# Nanobody mutants against a PqqD family protein from Nocardiopsaceae

Target, PqqD family protein: MVKLKSTVKISANEEGALLLDTKRGTYWHLNAVGIRLAEALDVERSVDELVLTVTTDFDVPPDVARRDVRKLLRDMKKARLVEGRIA

Starting nanobody, numbered sequentially along the chain: QVQLQESGGGLVQAGGSLRLSCAAAGRTSSIDIVGWFRQAPGKEREFVGTMNLGDGSTYYADSVKGRFIISRDNAKNTVYLQMNSLKPEDTAVYYCAAAEGAGLYLFRFDYWGQGTQVTVSS

Predicted structure:
């Protein structure tokens, strides 16, 4: 289960999202699939839930969606934007 | 590896217009996103708007939507912020920033200009 850290603020629309890490003062941009996933991460989500979101909202094969979701979550965890376990 | 320089700030009356420029130098081919931010005295820095240099799409903060327009001149490696219908609350130091990819779909704003002062008098 993974979610955005409470210290991360999100501002989003269909074209883009901006994340502000209020603890570190860093700004981040997300596009397309990243926007949808970040919006879903305002509460705890499993990898399976996020994969379903991607395959439902984007015409993407499930194996591609799973790979991309896991990669994005790892990148966000490395950036310290999310908390939880990505398994 | 990327240097950003803002220009075009100044004093303007409420209701007026001003155009800011952000000139980029260095390894500019690695830049995917350019953004404008601002900081008023005693306030936190806030987002104003962004442009994706790949497809030209823009995203604006609600407080400036419809009044501010981001554009670019690729030949000059320059991004502009056209500010219309200015209000005293738009008074701030304006910064341009540039972001490179930090992973799949994720971009971090690592390069910042020095800022240019915009003052809107009532």
């Amino acid at each position: 289960m993974v979610k955005l850290k409470s210290t991360v603020k999100i501002s989003a629309n269909e074209e883009g999202a901006l994340l502000l890490d209020t603890k570190r003062g860093t700004y981040w941009h997300l596009n397309a699939v990243g926007i949808r996933l970040a919006e879903a991460l305002d509460v705890e989500r499993s990898v399976d839930e996020l994969v379903l979101t991607v395959t439902t909202d984007f015409d993407v094969p499930p194996d591609v969606a799973r790979r991309d979701v896991r990669k994005l979550l790892r990148d966000m965890k490395k950036a310290r934007l999310v908390e939880g376990r990505i398994a | 590896q990327v240097q950003l320089q803002e220009s075009g700030g100044g004093l303007v009356q409420a209701g007026g217009s001003l155009r800011l420029s952000c000139a980029a130098a260095g390894r500019t081919s690695s830049i995917d996103i350019v953004g404008w931010f601002r900081q008023a005295p005693g306030k936190e820095r806030e987002f104003v708007g962004t442009m994706n240099l790949g497809d030209g799409s823009t995203y604006y903060a609600d407080s400036v939507k419809g009044r501010f327009i981001i554009s670019r001149d690729n030949a000059k490696n320059t991004v502009y912020l056209q500010m219309n219908s200015l209000k005293p609350e738009d008074t701030a130091v304006y910064y341009c920033a540039a972001a490179e990819g930090a992973g799949l779909y994720l971009f971090r704003f690592d390069y910042w200009g020095q800022g240019t002062q915009v003052t809107v008098s009532s």

Nothing was measured in the laboratory; all structures and outcomes were computed predictions.

## Phe109Ile

In silico, the Phe109Ile mutant's affinity declined relative to the starting design, which remained the reference. In the binder's CDR3 loop, Phe109 had lain against target Tyr27 and His29. Isoleucine kept the backbone hydrogen bond and packing with Tyr27 but lost His29, while binder Leu104 lost contact with target Lys71 and Asp75. A flat ring may have suited this aromatic surface better than a branched chain.

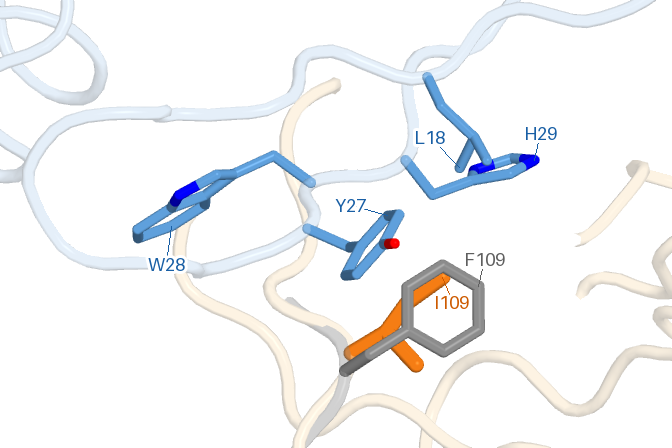
Phe109Ile near target Tyr27 and His29, with the old side chain gray, the new one orange and target residues blue. The close-ups each come from a single predicted structure, whose polar contacts are dashed; the description keeps to bonds found in a majority of the models.

## Tyr105Phe

Predicted affinity was maintained after Tyr105Phe, and the reference was unchanged. Removing this CDR3 hydroxyl cost a hydrogen bond to target Asp68, but the ring still packed against Asn31, Val33, Asp68 and Leu72. The hydroxyl therefore appeared dispensable.

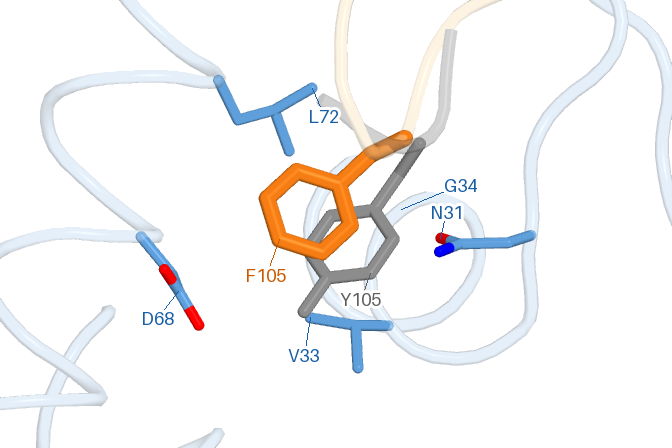
Tyr105Phe among target Asn31, Val33, Asp68 and Leu72.

## Thr58Tyr and Leu106Met

Together, Thr58Tyr and Leu106Met improved predicted binding, and this mutant became the reference. Position 58 in CDR2 only grazed target Glu15 with either side chain. Met106 retained leucine's contacts with target Trp28, Asp75, Met76 and Leu81 and exchanged Leu30 for Leu72. Flexible methionine may have fitted this largely hydrophobic pocket better, although neither mutation was tested alone.

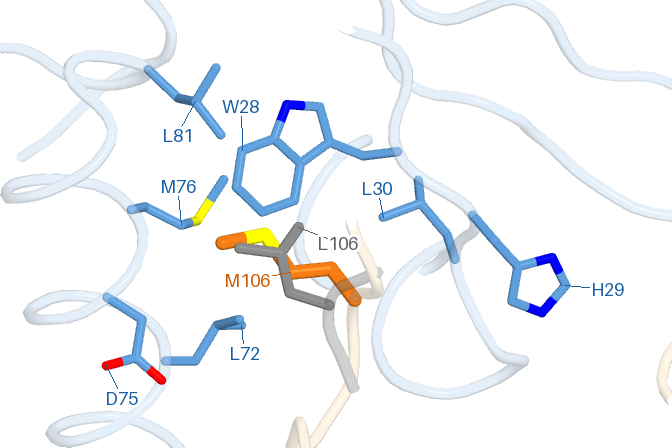
Leu106Met among target Trp28, Leu30, Leu72, Asp75, Met76 and Leu81.

## Asp110Pro

Asp110Pro was a large predicted regression from the reference and was discarded. Asp110 in CDR3 had made no stable target contact, yet the mutant could not be placed reliably on the target. Proline restricts the backbone and may have distorted the neighboring stretch, where binder Phe109 paired with target Tyr27.

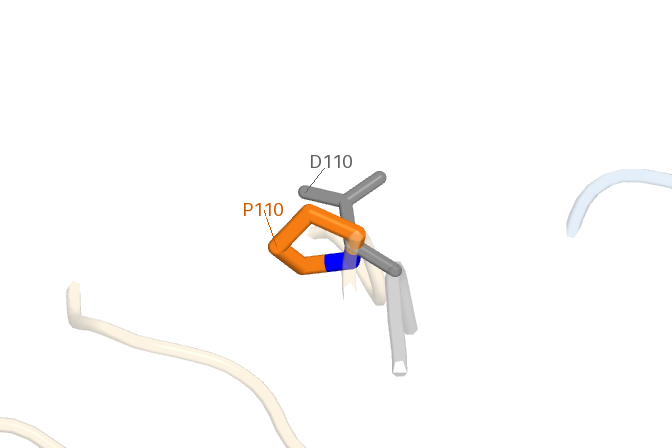
Asp110Pro, with no target residue near enough to be drawn.

## Phe109Val

Phe109Val was predicted to hurt binding severely and was dropped. Phenylalanine had covered target Tyr27, Trp28 and His29, whereas valine reached only Tyr27. The binder shifted, its framework Arg45 trading a backbone hydrogen bond to target Tyr27 for one to Ser11. Valine was probably too small to hold the original arrangement.

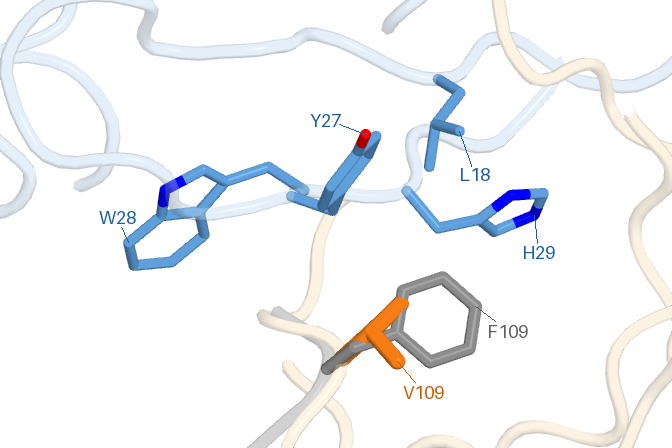
Phe109Val beside target Leu18, Tyr27, Trp28 and His29.

## Met106Gly and Arg108Ser

In silico, affinity with Met106Gly and Arg108Ser fell far below that of the reference, which was retained. Met106 had filled the hydrophobic pocket, and Arg108 had rested on target Thr26 and Trp28. No dependable binding arrangement emerged, plausibly because both long side chains contacting Trp28 were lost at once.

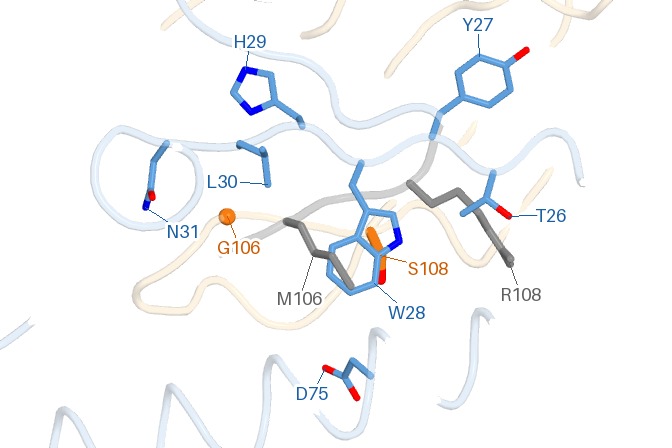
Met106Gly and Arg108Ser near target Thr26, Trp28 and Asp75.

## Leu104Tyr, Tyr105Leu and Phe109Leu

Predicted affinity decreased sharply after Leu104Tyr, Tyr105Leu and Phe109Leu, so the reference stood. Leu104 had packed against target Asp68 and Lys71, but tyrosine only brushed Asn31 and Asp68. Leu105 lost the hydrogen bond to Asp68 and packing with Asn31, Gly34 and Leu37. Leu109 kept only its backbone bond to target Tyr27. Packing thinned at all three sites, leaving the cause unresolved.

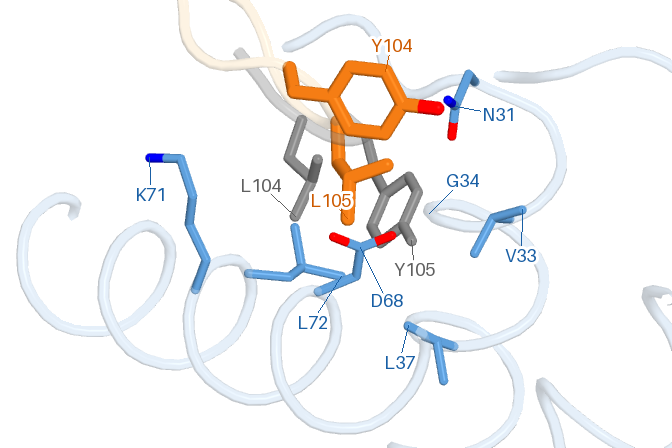
Tyr105Leu and Leu104Tyr near target Asn31, Val33, Asp68, Lys71 and Leu72.

## Leu104Val, Tyr105Phe and Phe109Leu

The combination of Leu104Val, Tyr105Phe and Phe109Leu reduced predicted binding and was not kept. The shorter Val104 no longer reached target Asp68 or Lys71, and Leu109 packed only against Tyr27. Phe105 preserved much of tyrosine's packing. Since Tyr105Phe alone had been neutral in the starting design, the other two mutations were the likelier causes.

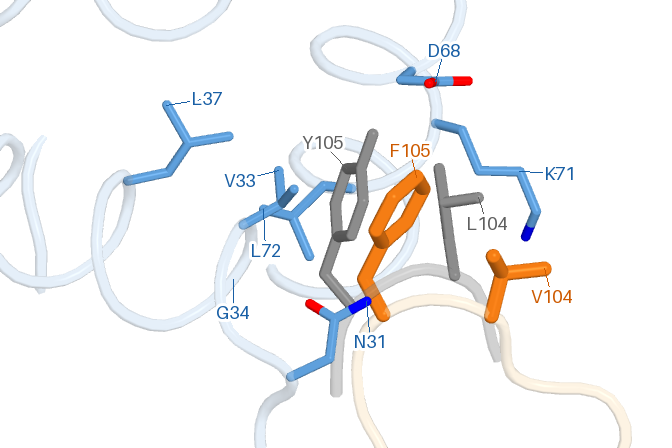
Tyr105Phe and Leu104Val near target Asn31, Val33, Asp68, Lys71 and Leu72.

## Ile33Leu, Arg108Tyr and Phe109His

The Ile33Leu, Arg108Tyr and Phe109His mutant was a major predicted regression and was set aside. Ile33 in CDR1 had touched target His29, while Arg108 and Phe109 had together covered the target strand from Thr26 to His29. The mutant's placement was uncertain. More polar histidine or bulkier tyrosine may have disturbed this packing, but the effects could not be separated.

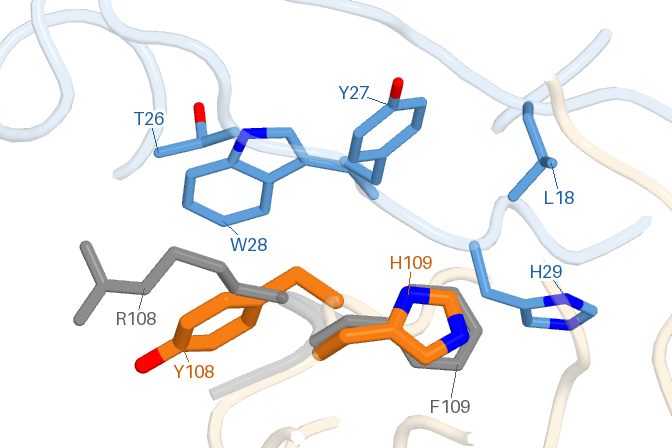
Phe109His and Arg108Tyr laid onto the reference pose, beside target Thr26, Tyr27, Trp28 and His29.

## Tyr58Arg, Tyr59Leu and Tyr105Thr

Tyr58Arg, Tyr59Leu and Tyr105Thr jointly hurt predicted binding by a wide margin and were rejected. Position 58 stayed peripheral. Tyr59 in CDR2 had hydrogen-bonded to the backbone of target Ser11 and Gly16 and packed across Asn13 and Glu15 to Leu18; leucine retained only packing with Gly16 and Ala17. Thr105 replaced all of tyrosine's contacts with a hydrogen bond to target Asp75. Two separate anchors thus seemed to have weakened.

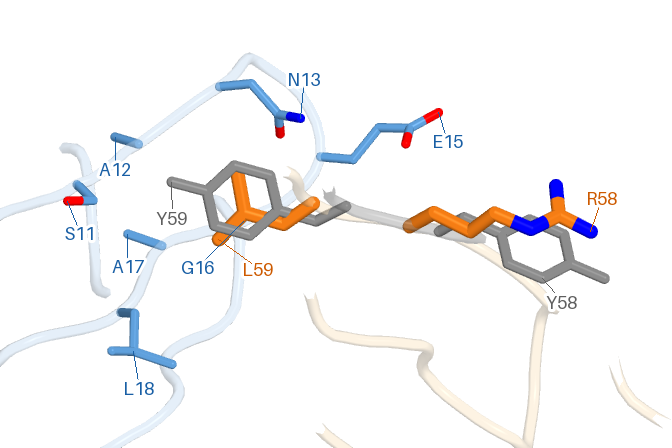
Tyr59Leu and Tyr58Arg beside target Ser11, Asn13, Glu15, Gly16 and Leu18.

## Asp110Ala

In silico, the Asp110Ala mutant's affinity improved, making it the new reference. Neither residue contacted the target consistently. Elsewhere, binder Lys65 lost a salt bridge to target Glu14, and Phe109 lost contact with target His29, so the contacts did not explain the gain. Unlike proline, alanine may have removed the charge without straining the backbone.

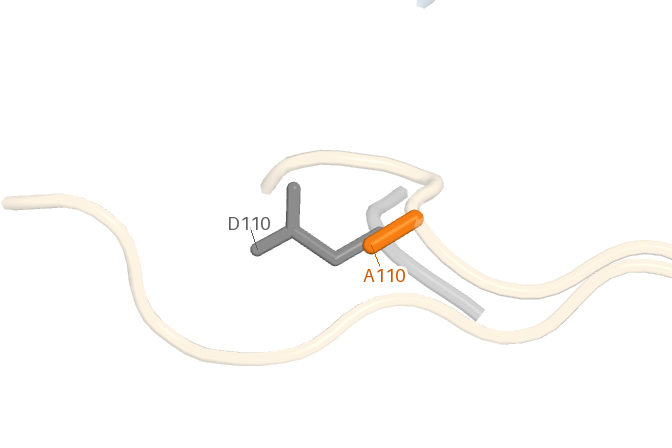
Asp110Ala, with no target residue within drawing range.

## Leu104Glu and Phe109Pro

Predicted affinity dropped steeply after Leu104Glu and Phe109Pro, and neither was carried forward. No credible complex was obtained. Glutamate put a negative charge where leucine had contacted target Asp68, Lys71 and Asp75, risking repulsion from the aspartates. Proline removed the ring that had packed against target Leu18 and Tyr27, along with the amide hydrogen available for backbone pairing. Either could have been responsible.

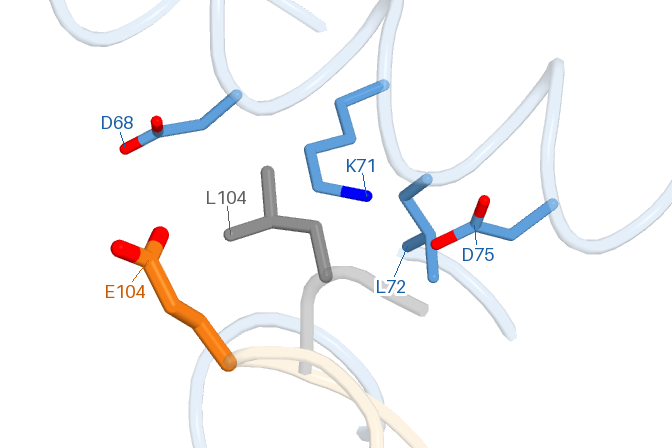
Leu104Glu beside target Asp68, Lys71, Leu72 and Asp75.

## Asn52Pro and Phe109Leu

Asn52Pro with Phe109Leu greatly reduced predicted binding, leaving the reference in place. Asn52 in CDR2 had only skimmed target His29, and proline made no lasting contact. Leu109 kept Tyr27 and exchanged Leu18 for Trp28 and His29, so its contacts alone did not explain the decline. Binder Arg45 and Tyr59 lost hydrogen bonds to target Tyr27 and Ser11, respectively, suggesting a wider disturbance from either mutation.

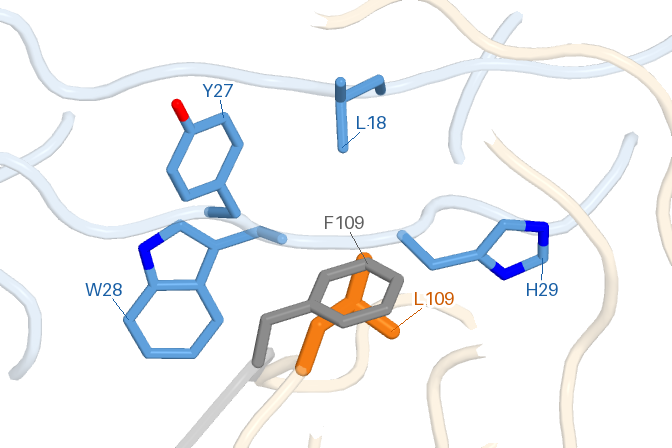
Phe109Leu beside target Leu18, Tyr27, Trp28 and His29.

## Tyr105Leu, Phe107Leu and Phe109Val

The Tyr105Leu, Phe107Leu and Phe109Val mutant was a severe predicted regression and was discarded. The three original CDR3 residues had paired through their backbones with target Asn31, His29 and Tyr27, respectively, each also packing against its partner. The mutant found no well-defined position, suggesting that smaller aliphatic side chains could not sustain this pairing.

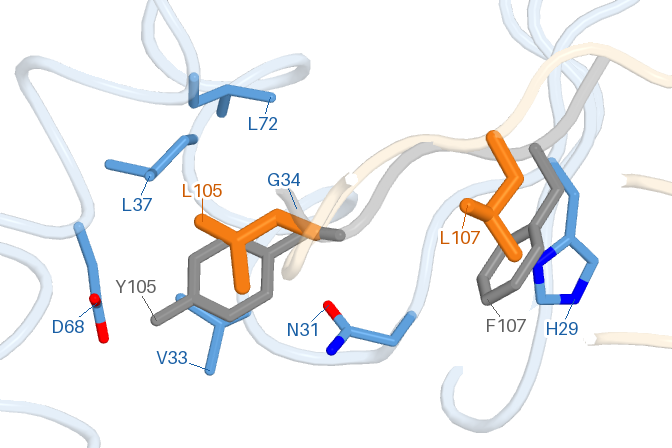
Tyr105Leu and Phe107Leu near target His29, Asn31, Val33 and Leu72.

## Gly101Pro, Phe107Tyr and Arg108Lys

Gly101Pro, Phe107Tyr and Arg108Lys together helped predicted binding and were adopted into the reference. Position 101 stayed clear of the target, although proline may have stiffened CDR3 favorably. Tyr107 preserved the backbone bond and packing with target His29. Lys108 touched both Thr26 and Trp28, where arginine in the preceding reference had touched only Trp28. These small differences did not single out any mutation.

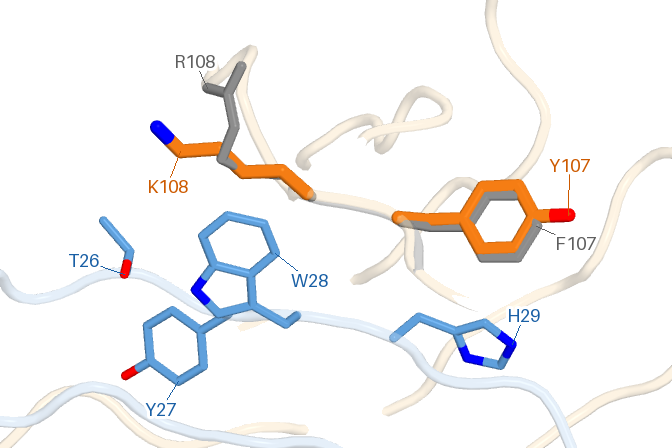
Phe107Tyr and Arg108Lys along target Thr26, Tyr27, Trp28 and His29.

## Tyr105Asn and Tyr107Glu

In silico, affinity with Tyr105Asn and Tyr107Glu declined, and the reference was retained. Both residues kept their backbone bonds. Asn105 added a hydrogen bond to target Asn31 but lost Gly34, Asp68 and Leu72, while Glu107 no longer packed against His29. The added polar contact apparently could not offset the loss of two rings.

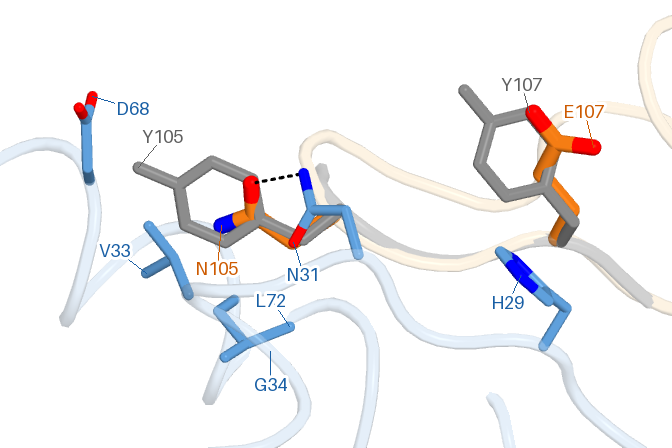
Tyr105Asn and Tyr107Glu near target His29, Asn31, Asp68 and Leu72.

## Final design and target preferences

The best design carried Thr58Tyr, Gly101Pro, Leu106Met, Phe107Tyr, Arg108Lys and Asp110Ala. It was predicted to bind far better than the starting nanobody, with a confidently modelled interface.

Final nanobody: QVQLQESGGGLVQAGGSLRLSCAAAGRTSSIDIVGWFRQAPGKEREFVGTMNLGDGSYYYADSVKGRFIISRDNAKNTVYLQMNSLKPEDTAVYYCAAAEPAGLYMYKFAYWGQGTQVTVSS

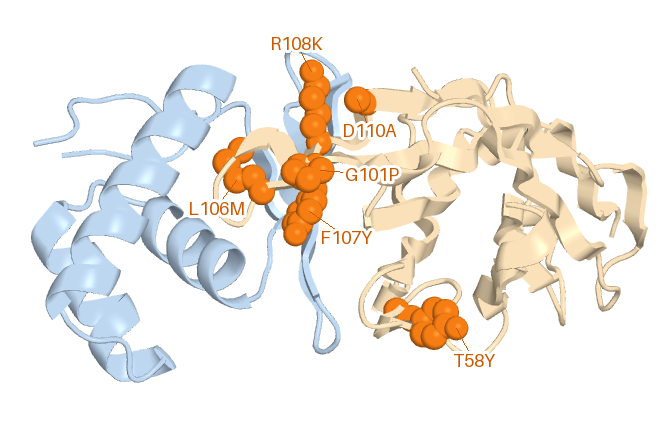
The final complex, with the target pale blue, the binder pale orange and side chains differing from the start as orange spheres.

The predictions favored a CDR3 that paired with the target backbone at Asn31, His29 and Tyr27, carrying aromatic rings at binder positions 105, 107 and 109. Tyrosine or phenylalanine served at 105 and 107, whereas every mutant lacking Phe109 fared worse. The better designs had methionine at 106 in the pocket lined by target Trp28, Leu72 and Met76, leucine at 104 against Asp68 and Lys71, and a long basic side chain at 108 over Trp28. Outside CDR3, binder Tyr59 held the target segment from Ser11 to Leu18, while framework Phe37, Arg45 and Trp112 packed against Tyr27. Several of these preferences rested on combined mutations.

At binder position 110, alanine was favored over aspartate. The predictions argued against proline at 109 or 110, a negative charge at 104, truncating 106 and 108 together, and replacing the interface rings with smaller aliphatic or polar side chains.